Our target was the peptidase A9 domain of the Pro-Pol polyprotein from feline foamy virus, and we began with an 88-residue helical minibinder. Every structure and binding change here was predicted by computation, and none was measured.

Target sequence: MDLLKPLTVERKGVKIKGYWDSQADITCVPKDLLQGEEPVRQQNVTTIHGTQEGDVYYVNLKIDGRRINTEVIGTTLDYAIITPGDVPWILKKPLELTIKLDLEEQQGTLLNNSILSKKGKEELKQLFEKYSALWQSWEN

Starting binder: MSEEEVEKIKNEMIEQILTTGRAPTKQEVAEASEKMEPDQAVSFAKDLMEFVNDGGYKGSPRLKAMGILQIYQGLRKALKKQQEAAQN

The binder rested mainly on its third and fourth helices. Along helix 3, V42, K46 and M49 lay against a target helix bearing E123, L124, L127 and Y131, while D39 hydrogen-bonded to target S117. On helix 4, I68, L69 and Y72 gathered around target W135, and R76 and L79 met target L110.

Each step made a few swaps in the binder and was compared with the reference, the best design up to that point.

## Step 1: I68T and K80M

Swapping in I68T and K80M on helix 4 gave a predicted gain in affinity. T68 kept isoleucine's contact with target Y131 but hydrogen-bonded to target W135 instead of packing against it. M80 reached target T109 and L110, where lysine had lacked a steady partner. A hydroxyl can pair with tryptophan's ring NH, and methionine suits a leucine surface, so either may have helped. This became the reference.

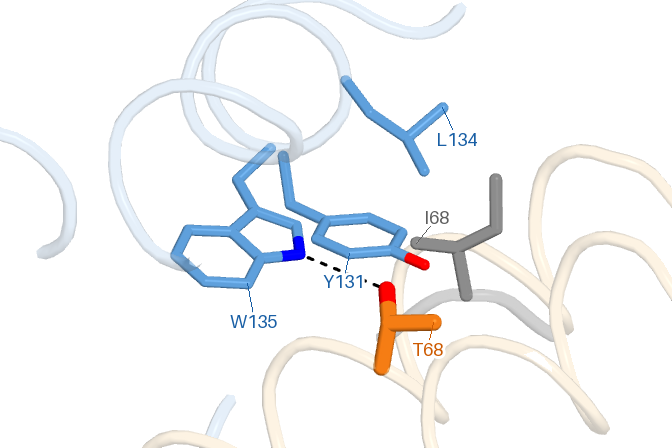
I68T, with the old side chain gray, the new one orange, and target Y131, L134 and W135 blue. Throughout, dashed lines are the polar contacts of just the one model drawn; the description keeps to bonds found in a majority of the models.

## Step 2: E28L and L63I

The E28L, L63I variant was predicted to bind about as strongly. Position 28 on helix 2 had no lasting contact before or after, and position 63 on helix 4 gained only a graze of target P88. The reference stayed.

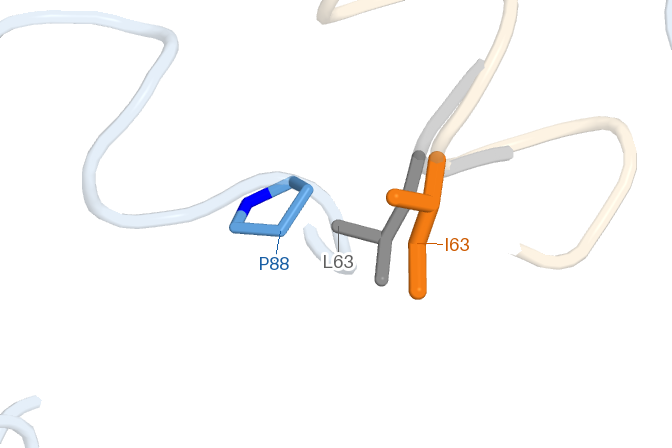
L63I beside target P88, with the old binder laid onto the new pose.

## Step 3: T20L, M49P and L69M

Computed affinity after T20L, M49P and L69M turned out far lower. M49 had lain against target L127, Y131 and W135, and L69 against target L103 and W135, while T20 on helix 1 had no steady contact. No reliable pose emerged. Proline lacks the backbone NH a helix needs, making M49P a plausible but unproven cause. All three were dropped.

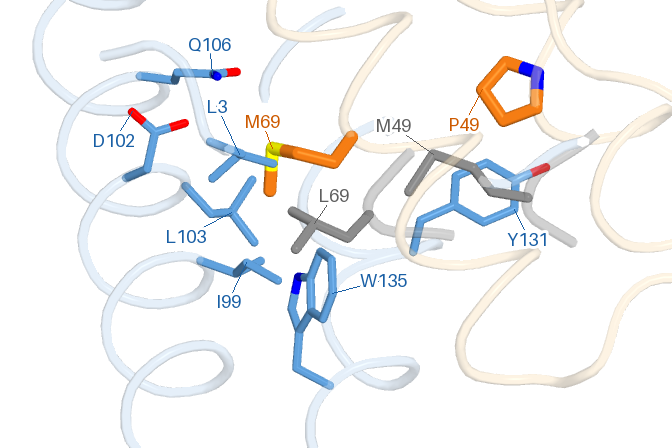
L69M and M49P, with target residues including L103, Y131 and W135.

## Step 4: E28L and R62E

Here E28L and R62E kept predicted binding steady. Position 28 again found no partner. On helix 4, E62 still touched target W138 but lost arginine's packing and hydrogen bond with target K92. A shifted pose brought helix 1 against target Q43 and E71, perhaps compensating. Neither swap was kept.

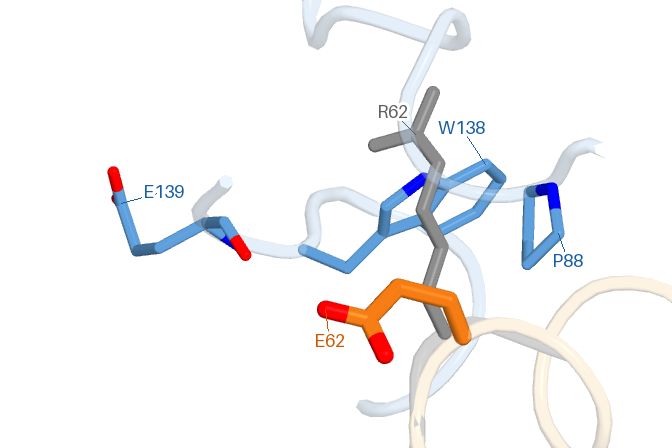
R62E near target P88, W138 and E139, with the binders overlaid.

## Step 5: A23S, A65R and Y72M

With A23S, A65R and Y72M, what we saw was looser modelled binding. A23, in a loop, had no steady contact, but A65 had nestled against target L134 and W138. Y72 had touched target F128 and W135 and hydrogen-bonded to target Q107. Arginine may have crowded alanine's niche, though the new pose was too uncertain to tell. The reference held.

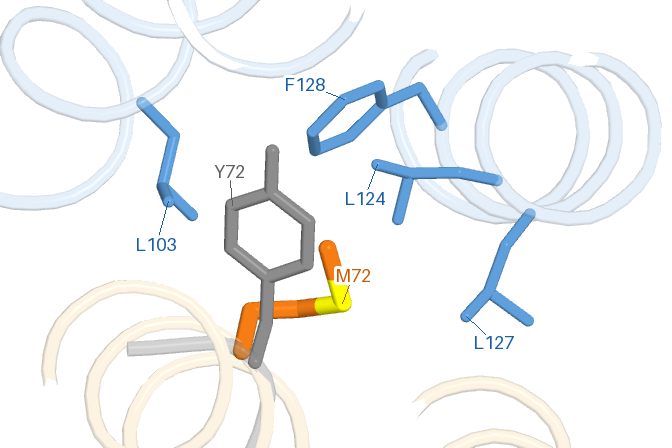
Y72M among target L103, L124, L127 and F128, with the binders overlaid.

## Step 6: R76Q and Q82K

R76Q and Q82K, on helix 4, were predicted to favor complex formation. R76 had engaged target Q106 and L110, whereas Q76 lay against target L103 and hydrogen-bonded to its backbone. Y72 also gained target L124 and L127. Position 82 only brushed target I115 either way. A shorter, uncharged residue at 76 may have better suited this leucine-rich patch. Both swaps entered the reference.

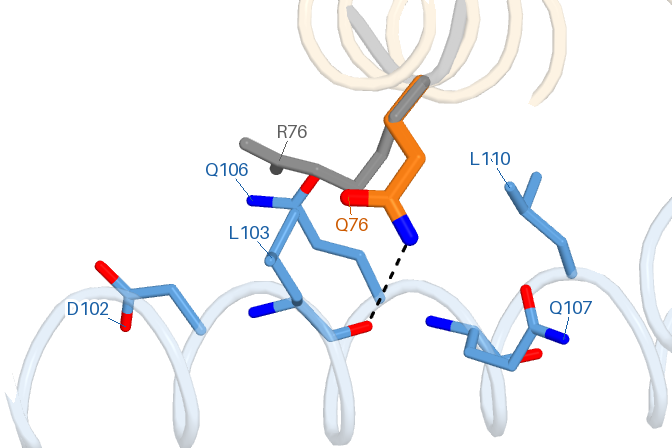
R76Q near target L103, Q106 and L110, with the binders overlaid.

## Step 7: M66L and T68I

M66L with T68I brought a predicted loss of affinity. On helix 4, position 66 traded target W138 for target P84, G85 and L91. Restoring isoleucine at 68 replaced the hydrogen bond to target W135 with packing. That fitted the idea that threonine's hydroxyl mattered, although M66L could have been responsible. Both were discarded.

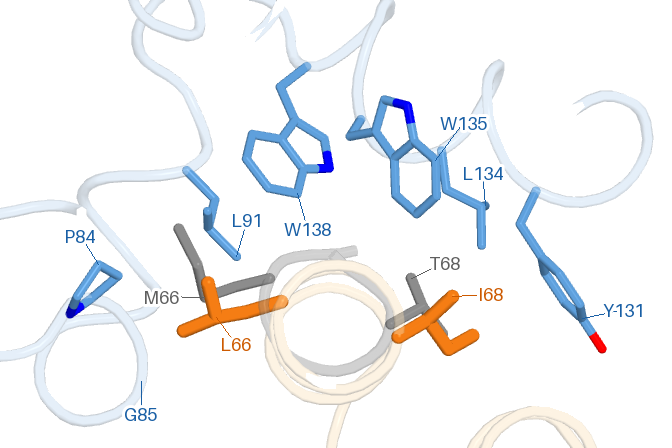
M66L and T68I with target P84, G85, L91, Y131, W135 and W138.

## Step 8: N53V, Y72M and Q76L

The N53V, Y72M, Q76L variant was expected to bind about as strongly. Position 53 on helix 3 stayed against target Y131. In a shifted pose, M72 lost target L103 and Q107 but kept tyrosine's other partners. L76 gave up its hydrogen bond and spread across target L103, Q106, L124 and F128. Added nonpolar packing may have offset the lost hydrogen bonds. The reference was unchanged.

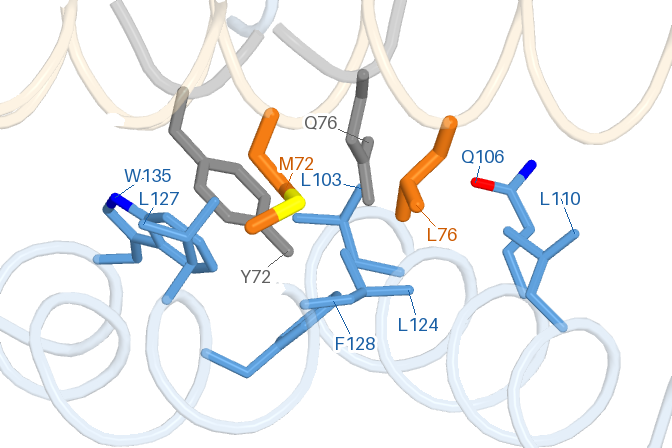
Y72M and Q76L among target L103, Q106, L124, L127, F128 and W135.

## Step 9: S43T, K46R and Y72I

Predicted affinity following S43T, K46R and Y72I came out lower. On helix 3, T43 turned a faint contact with target E123 into a hydrogen bond, and R46 added a salt bridge to it. But the pose moved, and I72 lost target L103, Q107, L124 and W135 while gaining target Y131. Short, branched isoleucine perhaps lacked the reach of tyrosine or methionine. Nothing was carried forward.

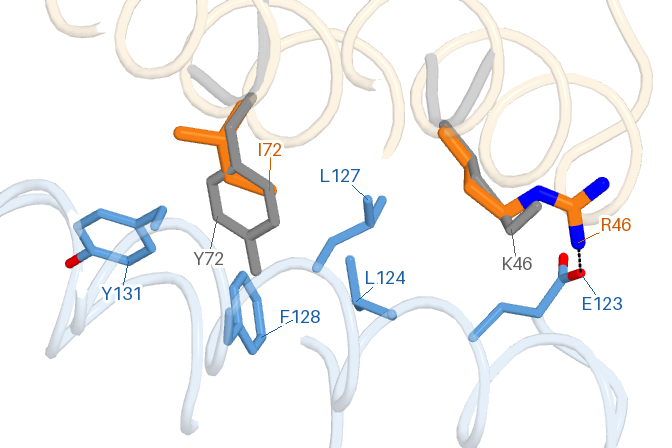
Y72I and K46R near target E123, L127, F128 and Y131, with the binders overlaid.

## Step 10: R22Y, Q76N and M80N

Here R22Y, Q76N and M80N left computed binding about level. Loop position 22 exchanged a salt bridge with target D86 for packing against target I48, T75, T76 and L77. As the binder shifted, N76 left target L103 for target Q106, T109 and L110, previously M80's partners, and N80 hydrogen-bonded to target N113. These trades seemingly cancelled, and the reference remained.

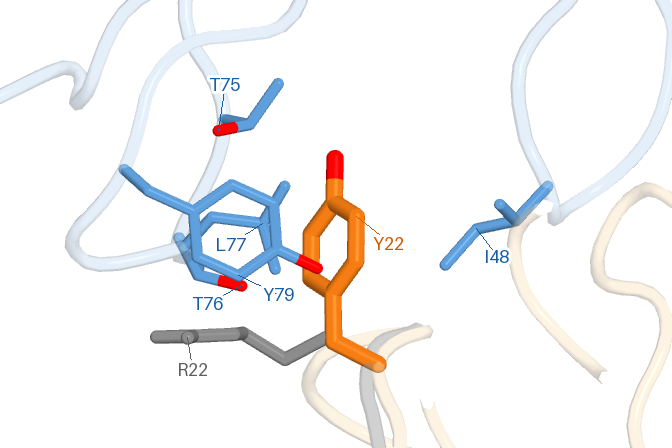
R22Y beside target I48, T75, T76 and L77, with the binders overlaid.

## Step 11: T20S, K46W and Q70L

With T20S, K46W and Q70L, we saw steady predicted binding. The broad W46 ring kept target L127 and added target E123 and Q126. Position 20 stayed unengaged, and position 70 on helix 4 lost its graze of target G85. The pose shifted and M49 left target W135, possibly offsetting the new packing. None was retained.

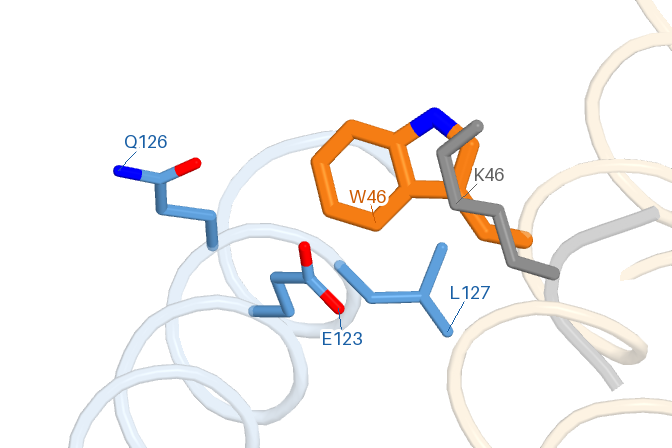
K46W beside target E123, Q126 and L127.

## Step 12: T20S and V42F

T20S and V42F were predicted to disfavor complex formation. S20 gained a backbone hydrogen bond to target Q43, while position 42 exchanged target L116 for target L127. In the altered pose, P38 also lost target L116, and D39 its bond to the backbone of target S117. Phenylalanine may have been too bulky for valine's place. The reference stood.

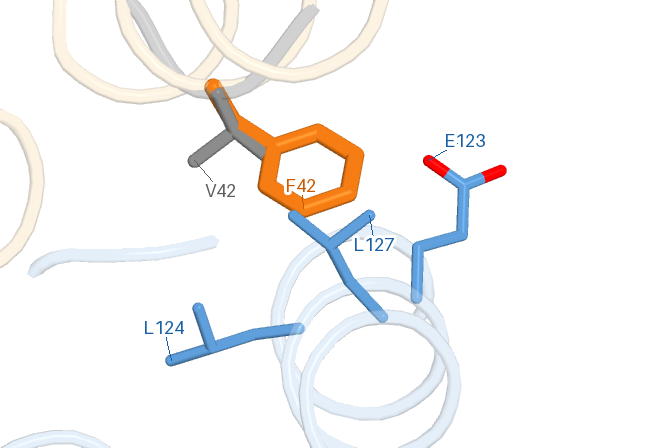
V42F near target E123, L124 and L127, with the binders overlaid.

## Step 13: V6A, E50D and Q83L

V6A, E50D and Q83L gave a slight predicted gain in affinity. On helix 3, E50 had hardly reached target K130 and Y131, whereas D50 formed a salt bridge with the first and hydrogen bonds with the second. The shorter acid perhaps placed its charge better. L83 on helix 4 kept glutamine's contacts with target N113 and I115, and position 6 on helix 1 remained without a partner. This became the reference.

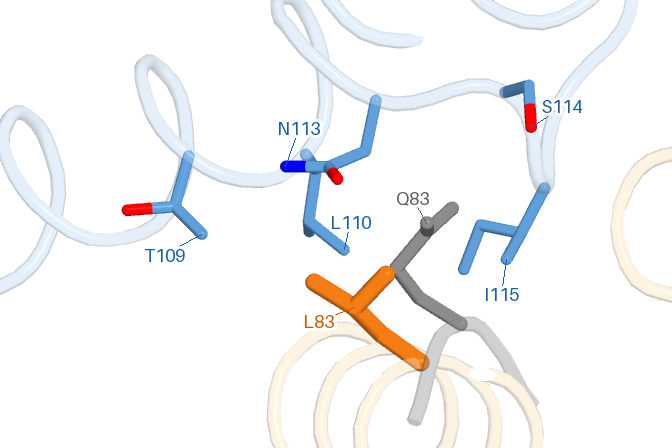
Q83L with target residues including L110, N113 and I115.

## Step 14: S43T, K46R and Q70P

The S43T, K46R, Q70P variant bound about as strongly in the prediction. T43 and R46 again gained a hydrogen bond and a salt bridge to target E123. P70 lost glutamine's bond to the backbone of target G85, and the pose shifted. Any benefit from pairing charges may have been spent accommodating proline in a helix. The swaps were set aside.

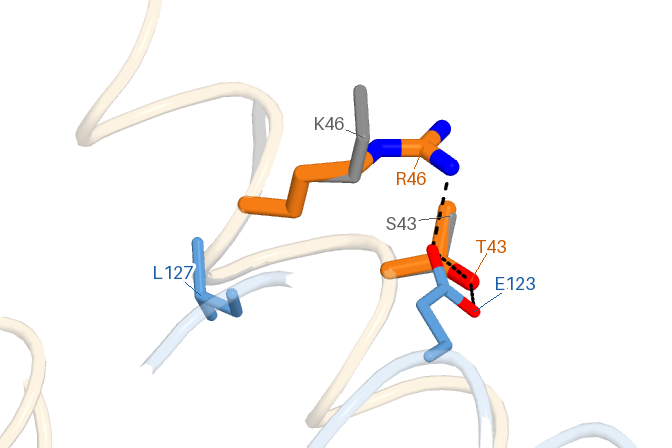
K46R and S43T near target E123 and L127, with the binders overlaid.

## Step 15: D50E and K82Q

Modelled affinity after D50E and K82Q turned out essentially unchanged. E50 lost the salt bridge to target K130 and kept only its backbone hydrogen bond to target Y131, while position 82 still skimmed target I115. This suggested that neither position was decisive, though new contacts from R22 to target G85 and D86 may have compensated. The reference was kept.

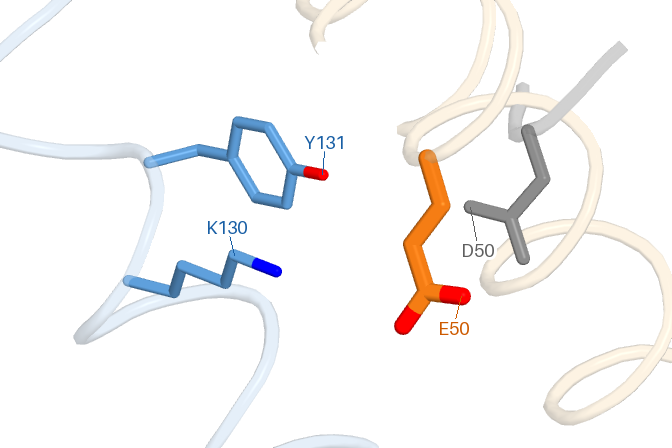
D50E beside target K130 and Y131.

## What this target asked of a binder

The best design came from step 13 and carried V6A, E50D, T68 in place of I68, R76Q, K80M, Q82K and Q83L. It was predicted to bind far better than the start, with moderate confidence in its interface.

Final binder: MSEEEAEKIKNEMIEQILTTGRAPTKQEVAEASEKMEPDQAVSFAKDLMDFVNDGGYKGSPRLKAMGTLQIYQGLQKALMKKLEAAQN

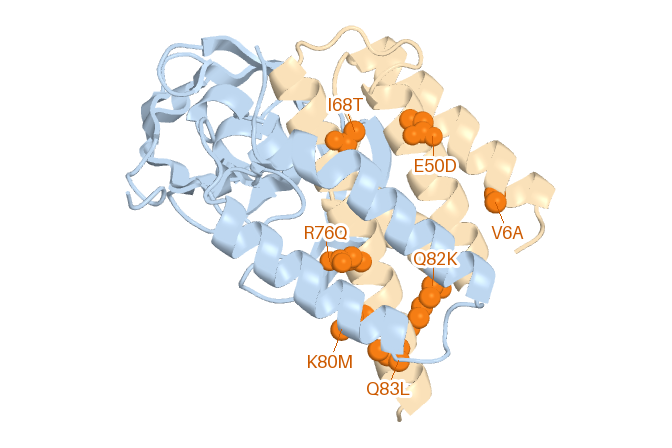
The final complex, with the target pale blue, the binder pale orange and the changed side chains as orange spheres.

The predictions favored nonpolar coverage of the target's leucines and aromatic rings by binder helices 3 and 4. That meant methionine at 49 against target L127, Y131 and W135, a far-reaching side chain such as tyrosine at 72, and L79 and M80 over target L110. They also favored a small hydroxyl at 68 beside target W135, an uncharged residue at 76 and, more tentatively, aspartate at 50 near target K130.

They disfavored variants with proline at 49, bulky replacements at 42 or 65, isoleucine at 72, or M66L paired with T68I. Extra contacts from position 46 to target E123 brought no net predicted gain. Because swaps always came in groups, each preference for a single position remained an inference.